Mutating a nanobody against an HTH marR-type domain-containing protein

The target, an HTH marR-type domain-containing protein: MSIKNEAEDRAAQIIHTMRRLATRTVLFHQAAAQSLGLFPTDLKSADLLNELGPLTAGELSEKTGLSSGAVTALIDRLEKAGYAKREKDPKDKRRVIIVPLTAGKSQVKELFRSLSTSTKELTNEYKPEELDLIIQFITEAADIMEQELQLLKSKL

The starting nanobody, numbered sequentially along the chain: QVQLQESGGGLVQAGGSLRLSCAVSGSVKFIIFMGWYRQAPGKQREFVASISSGGSTYYRDSVKGRFTISRDNAKNTVYLQMNSLKPEDTAVYYCNALILKDDWFFEAARYWGQGTQVTVSS

This is the structural model for those sequences.
């Protein structure tokens, strides 16, 4: 087999195995969110809210890219699940802020605990330099995916 | 808030040397790796070098043996020693860091500097 044919075969193998992992990740996140009464995108928005702290609905809409109607529905789901709540802004009682609730983070963390443990055990089978190379490749692959996602979105 | 600040760029003749540095400031929990990318006019940004928290280094083939990446973990600073510079090394050089966030998904986040210009004249 030629060197060119061997290299192309490995690229195809990487692409197909990455697609398998991506599908399993999506399915796992969907099941985790469903167990909490949420959509997978709700957990990402809750994570953003937890990182940035209390936000108005307008600020959350801007940060998530969701329409005002979609953000209102998101906030309703997070509030019902106990992961956020609406409060009046102490500086302006006509304004409503969305405050993250930290108890939800612990529940999400517990859902992922067994997966994290199994993944750590897998990494024990590899040398540090091998893991560093894997991390570098995955990081670059995620960059490509983000670039391709933005390109796809720009086509509306 | 995490910020990356590059320094050390400039104009140099072919065969010359430059040392880039990049300091990471702000509330930083854990830096998985630090590295350098570059972008020449009209071209895509390309990987140059990276260094892991454990000291493992990786280089683009075209810079191997000419560039050396190093890291000072106490200062959260990465360096790129660039020797035997060629006109094709002319680009904006971007520092980057992969930083572990304490979030709901424990996702790593990628942070970028604003870039520093390196120009190699023939």
């Amino acid at each position: 087999m030629s060197i060119k044919n061997e290299a192309e075969d490995r690229a195809a193998q990487i692409i197909h195995t990455m697609r398998r992992l991506a599908t399993r990740t999506v399915l796992f996140h969907q099941a985790a969110a469903q167990s909490l009464g949420l959509f997978p995108t709700d957990l990402k928005s809750a994570d953003l809210l937890n990182e940035l702290g209390p936000l108005t609905a307008g600020e959350l809409s801007e940060k998530t890219g969701l329409s005002s109607g979609a953000v209102t529905a998101l906030i309703d789901r997070l509030e019902k699940a106990g992961y956020a709540k609406r409060e009046k802004d102490p500086k302006d009682k006509r304004r409503v802020i969305i405050v993250p609730l930290t108890a939800g983070k612990s529940q999400v963390k517990e859902l992922f605990r067994s997966l994290s443990t199994s993944t750590k055990e897998l990494t024990n089978e590899y040398k540090p330099e091998e893991l560093d190379l894997i991390i570098q490749f995955i990081t670059e692959a995620a960059d490509i995916m983000e670039q391709e996602l933005q390109l796809l979105k720009s086509k509306l | 808030q995490v910020q990356l600040q590059e320094s050390g760029g400039g104009l140099v003749q072919a065969g010359g040397s430059l040392r880039l540095s990049c300091a990471v400031s702000g509330s930083v929990k854990f830096i998985i790796f630090m590295g350098w990318y570059r972008q020449a006019p009209g071209k895509q940004r390309e990987f140059v070098a990276s260094i892991s928290s454990g000291g493992s280094t990786y280089y683009r083939d075209s810079v191997k043996g000419r560039f050396t990446i190093s890291r000072d973990n106490a200062k959260n600073t990465v360096y790129l020693q660039m020797n035997s510079l060629k006109p094709e090394d002319t680009a904006v050089y971007y520092c980057n860091a992969l930083i572990l966030k304490d979030d709901w998904f424990f996702e790593a986040a990628r942070y970028w500097g604003q870039g520093t210009q390196v120009t190699v004249s023939s």

All structures and binding effects here are model predictions, and experiments might show otherwise.

Mutant 1. The binder bearing S56P was predicted to engage the target far less tightly than the starting sequence. Ser56, in the binder's CDR2, had hydrogen-bonded to target Asp132, whereas the mutant could not be placed reliably. Proline lacks both a hydroxyl and a backbone NH, and may also have distorted the loop.

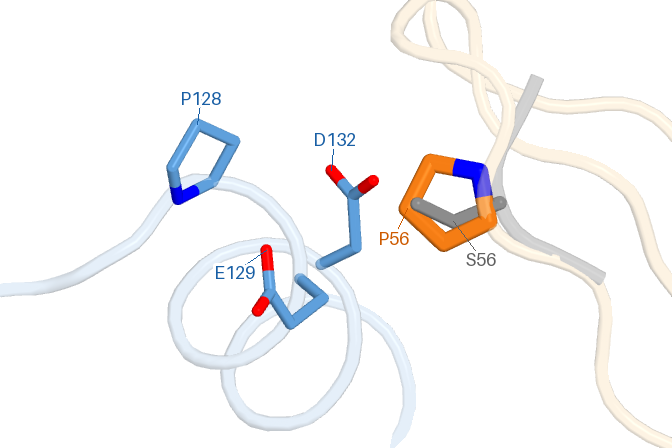
S56P, laid onto the parent's pose near target Pro128, Glu129 and Asp132, with the old side chain gray, the new one orange and target residues blue. These views use one predicted model apiece and draw its polar contacts as dashes; the text counts only contacts that most of the models share.

Mutant 2. Two mutations were made in CDR2, S52G+Y58F, and predicted binding improved. Gly52 gave up serine's hydrogen bond to target Asp132. Phe58 lost tyrosine's hydrogen bonding to the target backbone but still rested against Asp132, Leu133 and Gln136, suggesting that the hydroxyl was dispensable. Binder Ser56 gained a backbone hydrogen bond to Asp132. Neither mutation could be credited alone, and the pair became the parent sequence.

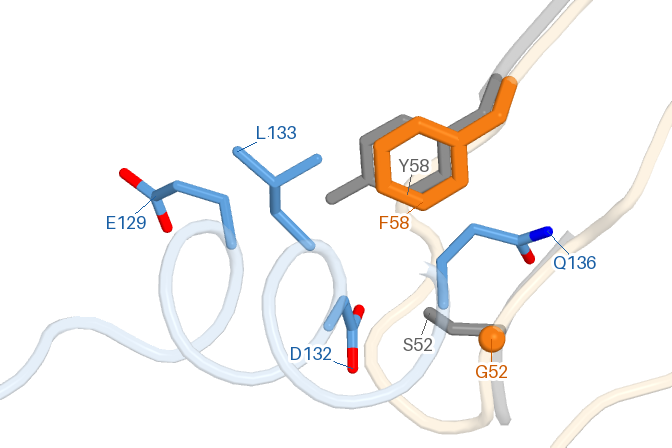
S52G+Y58F beside target Glu129, Asp132, Leu133 and Gln136.

Mutant 3. Relative to the parent sequence, G54F seemed to leave predicted complex formation unaffected. Gly54 in CDR2 had only grazed target Asp132, while phenylalanine lay against both Pro128 and Asp132. The extra contact apparently bought little, so the mutation was not kept.

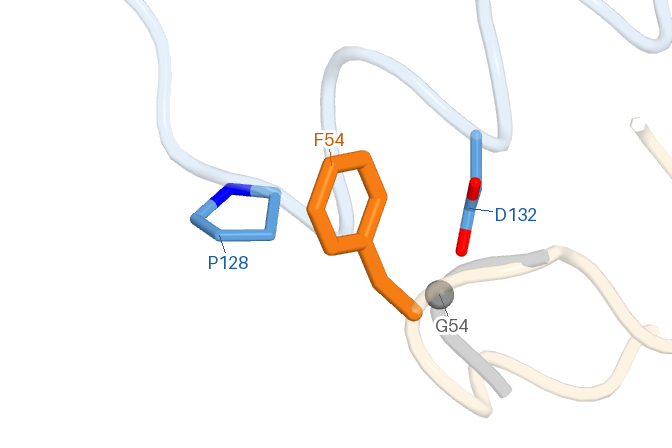
G54F with target Pro128 and Asp132.

Mutant 4. The binder bearing S50N+S56M+D102N was expected to engage the target less tightly than the parent sequence. In CDR2, Asn50 preserved the hydrogen bond to target Gln136, but Met56 lost the side-chain hydrogen bond to Asp132. In CDR3, neutral Asn102 forfeited the salt bridge and backbone hydrogen bond to target Lys105. Either loss could explain the decline.

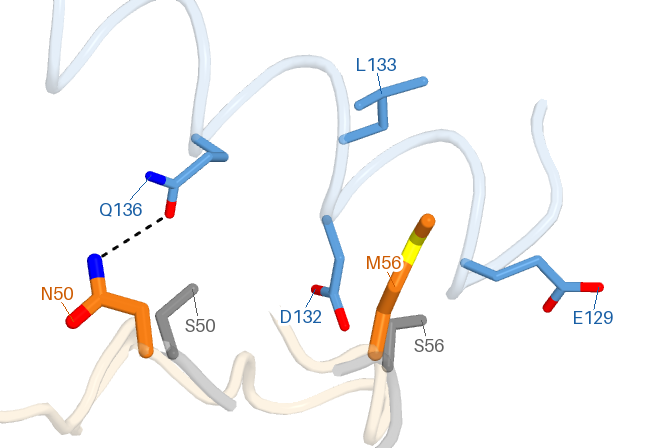
S50N and S56M near target Glu129, Asp132, Leu133 and Gln136.

Mutant 5. The next mutations were S50K+F106L, and the computed outcome was a decline in binding. Lys50 traded a hydrogen bond with target Gln136 for a salt bridge with Glu140, while Leu106 in CDR3 still leaned on target Lys109. These contacts did not clearly explain the result, and the parent sequence stayed.

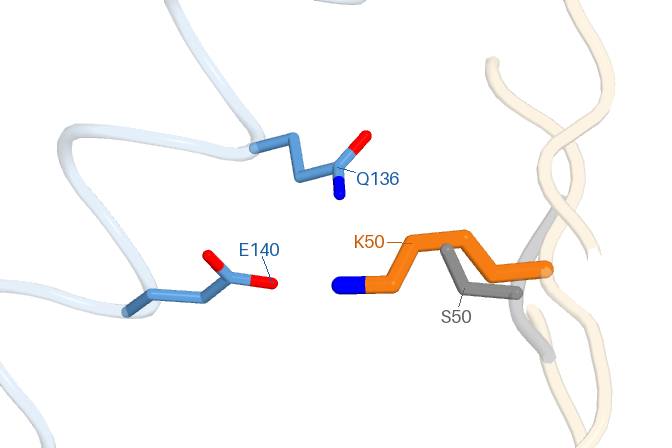
S50K with target Gln136 and Glu140.

Mutant 6. Relative to the parent sequence, F33L+G52K seemed to strongly disfavor complex formation in the model. Phe33 in CDR1 had rested on the target helix around Ile135, and Gly52 had sat near target Asp132. No dependable binding arrangement emerged, so the damage could not yet be assigned to either mutation.

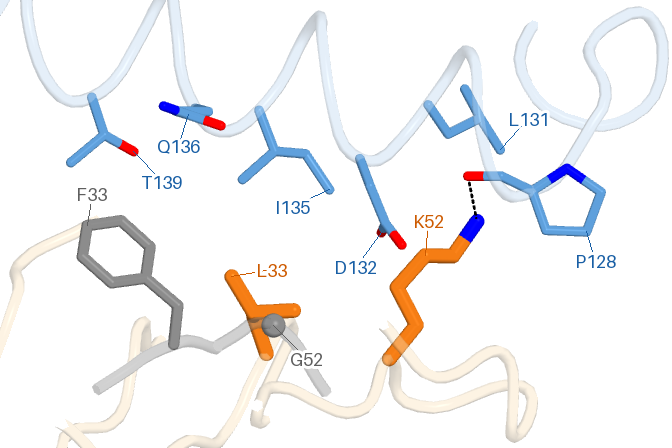
F33L+G52K near target Pro128, Leu131, Asp132, Ile135, Gln136 and Thr139.

Mutant 7. The binder bearing F58L was predicted to engage the target about as tightly as the parent sequence. Leucine still covered target Leu133 and Gln136 but no longer reached Asp132. New hydrogen bonds from binder framework Tyr37 to target Gln136 and Glu140 may have compensated. Phe58 was retained.

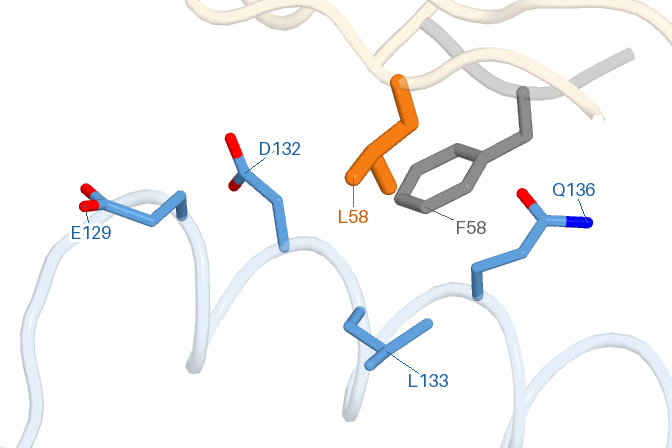
F58L beside target Glu129, Asp132, Leu133 and Gln136.

Mutant 8. The binder was given S53T+E107L, and predicted binding declined. Position 53 in CDR2 merely brushed target Asp132 with either side chain. In CDR3, Leu107 could not replace glutamate's salt bridge to target Lys44, and binder Lys101 lost its own to target Glu51. The CDR3 mutation was therefore the likelier cause.

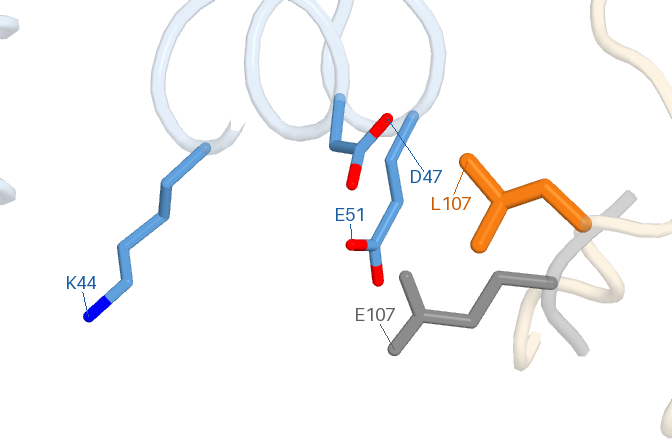
E107L near target Lys44, Asp47 and Glu51.

Mutant 9. Relative to the parent sequence, G52S+S56T seemed to favor complex formation in the model. Restoring Ser52 recovered its hydrogen bond to target Asp132, and Thr56 kept a side-chain hydrogen bond to the same residue, though the backbone one disappeared. Small hydroxyl side chains plausibly suit this carboxylate, which also hinted that Phe58 had driven the gain in mutant 2. This became the parent sequence.

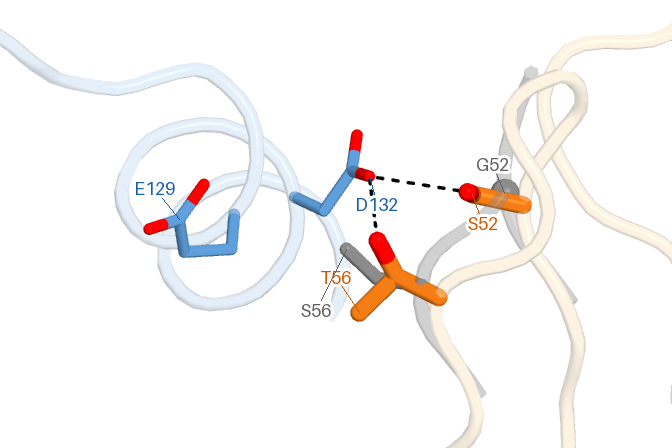
G52S+S56T with target Glu129 and Asp132.

Mutant 10. The binder bearing F33W+E107L was expected to engage the target far less tightly than the parent sequence. Trp33 left target Asp132 and Ile135 for Gln136 and Thr139, hydrogen-bonding to Gln136. As in mutant 8, the salt bridges from binder positions 107 and 101 vanished. The bulky indole may have added to that cost, but the effects were not separated.

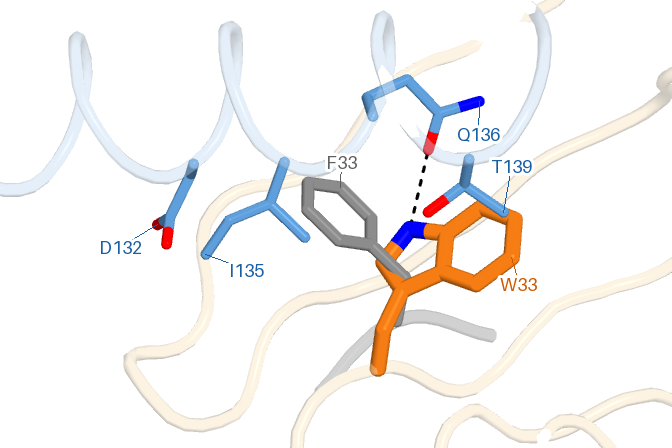
F33W beside target Asp132, Ile135, Gln136 and Thr139.

Mutant 11. Mutations were made in CDR1 and CDR3, F33Y+R110N, and computed binding declined. Tyr33 shifted from target Asp132 and Ile135 to Thr139. Short, neutral Asn110 lost arginine's salt bridge to target Asp143 and scarcely reached Thr139. Binder framework Arg45 picked up Asp143, apparently without making up the difference.

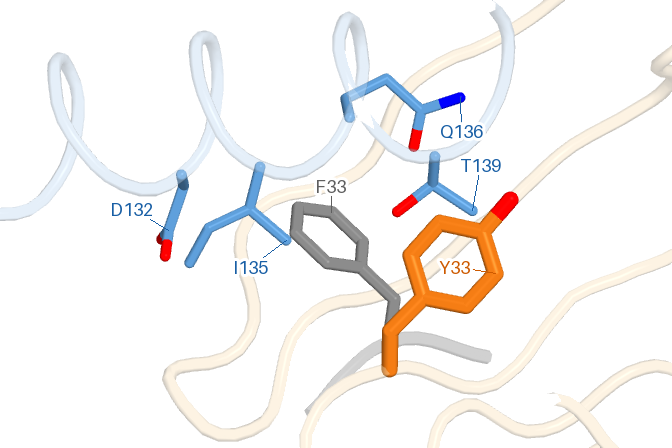
F33Y near target Asp132, Ile135, Gln136 and Thr139.

Mutant 12. Relative to the parent sequence, F33L alone seemed to favor predicted complex formation. Leucine settled on target Gln136 and Thr139 instead of Asp132 and Ile135. In CDR3, Asp102 gained a salt bridge to target Lys109 and Phe106 reached target Phe112, so the smaller side chain may have let the whole binder seat better. This cast suspicion on Lys52 in mutant 6, although the backgrounds differed. Leu33 joined the parent sequence.

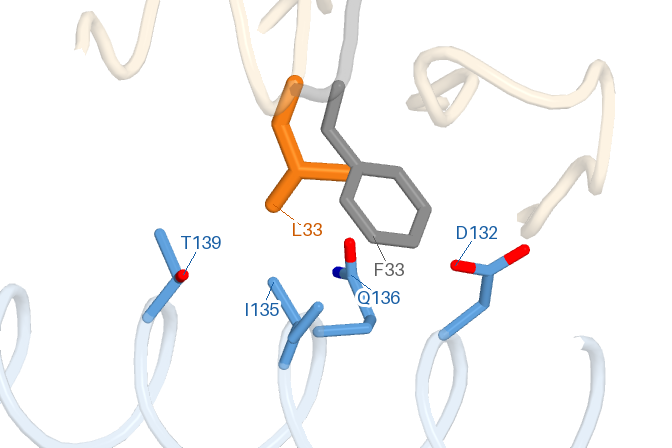
F33L with target Asp132, Ile135, Gln136 and Thr139.

Mutant 13. The binder bearing V28I+F105W was predicted to engage the target about as tightly as the parent sequence. Position 28 in CDR1 made no lasting contact either way. Trp105 in CDR3 kept target His29, Leu43 and Phe112, left Lys44, and spread onto Ala32, Ala33 and Pro40. Loss of binder Asp102's salt bridge to target Lys109 may have offset this, and neither mutation was kept.

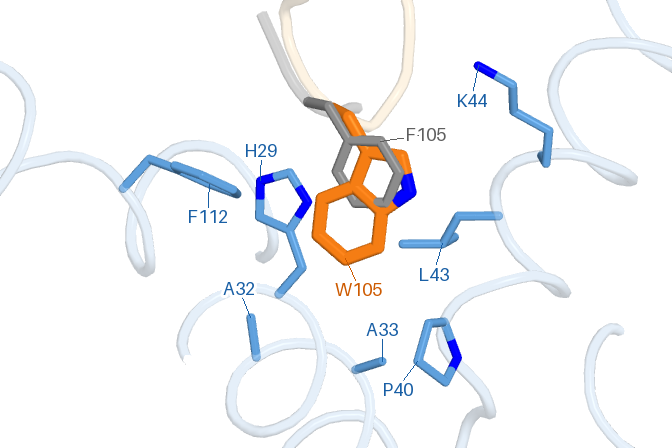
F105W among target His29, Ala32, Ala33, Pro40, Leu43, Lys44 and Phe112.

Mutant 14. The next pair was F58I+Y111M, and the predicted outcome was weaker binding. Ile58 held only target Gln136, losing Asp132 and the Leu133 contact that leucine had preserved. Met111 in CDR3 could not replace tyrosine's hydrogen bond to target Glu51. Both losses probably mattered, though neither was tested alone.

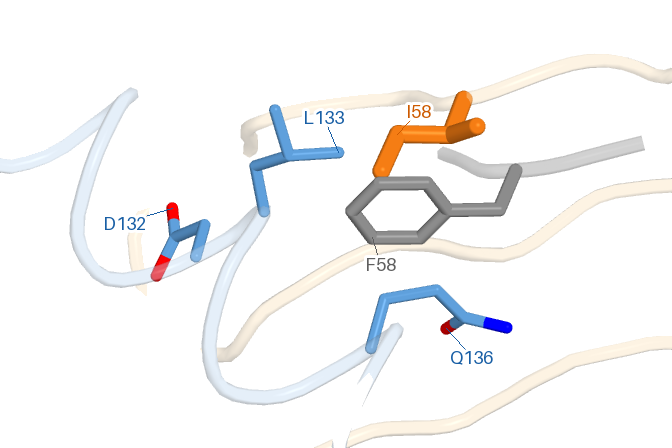
F58I beside target Asp132, Leu133 and Gln136.

Mutant 15. Relative to the parent sequence, F106L+Y111R seemed to leave modelled complex formation unaffected. Leu106 lost target Phe112 and only skimmed Lys109, while Arg111 replaced the hydrogen bond to target Glu51 with a salt bridge. A gain and a loss may have cancelled, and the parent sequence stayed.

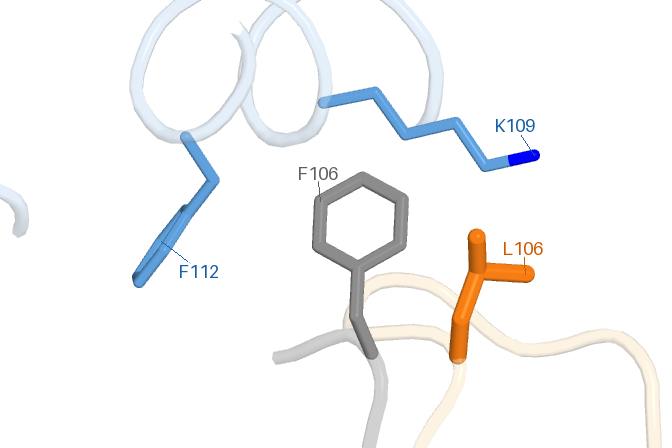
F106L near target Lys109 and Phe112.

Mutant 16. The binder bearing F105W+E107A+A109Y was expected to engage the target more tightly than the parent sequence. Trp105 now lay on target Leu43 and Val108 and hydrogen-bonded to Asp47. Ala109 had made no stable contact, but tyrosine covered target Asp47, Asn50 and Glu51 and also hydrogen-bonded to Asp47. Aromatic side chains with hydrogen-bond donors plausibly suit this acidic helix. Ala107 surrendered the salt bridge to target Lys44, and binder Lys101 lost that to Glu51, so neither was indispensable. The three mutations entered the parent sequence together, with their individual contributions unresolved.

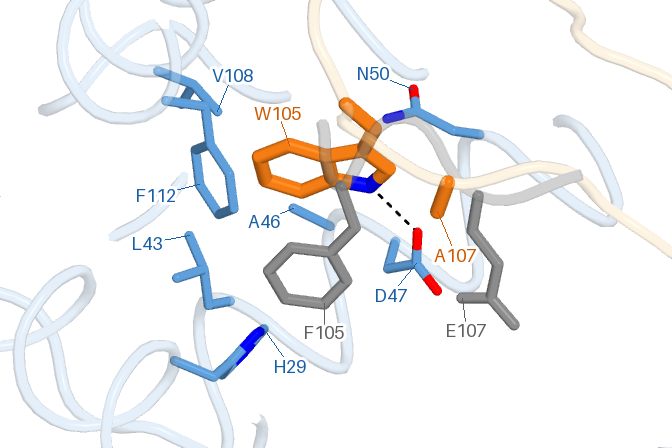
F105W and E107A near target His29, Leu43, Ala46, Asp47, Asn50, Val108 and Phe112.

Mutant 17. Two CDR3 side chains were made smaller, W104F+Y109V, and predicted binding declined. Trp104 had nestled among target Asn50, Tyr83, Lys105 and Val108, and Tyr109 had hydrogen-bonded to target Asp47. Neither replacement held a persistent contact, suggesting that reach mattered at one or both positions.

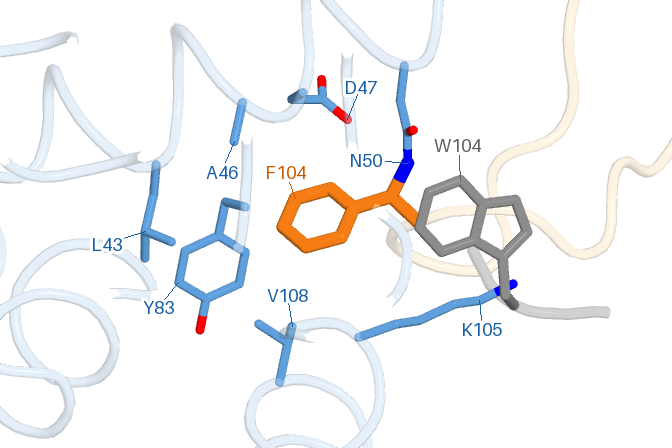
W104F, with the old binder laid onto the new pose, near target Leu43, Ala46, Asp47, Asn50, Tyr83, Lys105 and Val108.

The best design overall was mutant 16, which carried F33L+S56T+Y58F+F105W+E107A+A109Y. It was predicted to bind far better than the starting nanobody, with a confidently modelled interface.

Its sequence: QVQLQESGGGLVQAGGSLRLSCAVSGSVKFIILMGWYRQAPGKQREFVASISSGGTTFYRDSVKGRFTISRDNAKNTVYLQMNSLKPEDTAVYYCNALILKDDWWFAAYRYWGQGTQVTVSS

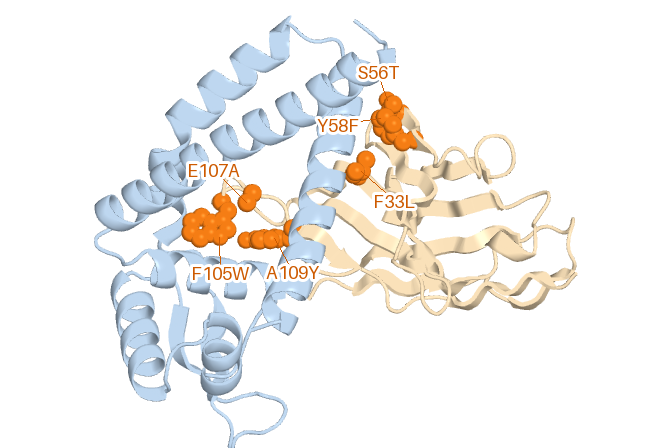
The whole final complex, with the target pale blue, the binder pale orange and side chains that differ from the start as orange spheres.

The predictions favored a binder that gripped two largely helical regions of the target. Along the helix from target Asp132 to Asp143, they favored small hydroxyl side chains at binder positions 50, 52 and 56, serving Gln136 and Asp132. Phenylalanine at binder position 58 covered target Leu133, with leucine about as good. Binder Leu33 rested on target Thr139, and binder Arg110 paired with target Asp143.

In the other region, they favored large CDR3 aromatics: Trp104 by target Tyr83 and Val108, Trp105 and Tyr109 donating hydrogen bonds to target Asp47, and Phe106 against target Phe112 and Leu115. Binder Asp102 and Asp103 matched target Lys105 and Lys109, and binder position 111 seemed to prefer a polar partner for target Glu51.

The clearest thing to avoid was proline at binder position 56. The predictions also argued against lysine at 50 or 52, tryptophan or tyrosine at 33, leucine at 107, and shrinking 104 and 109 together, although those warnings all came from combined mutations. Extra contact alone, as at position 54, did not ensure better predicted binding.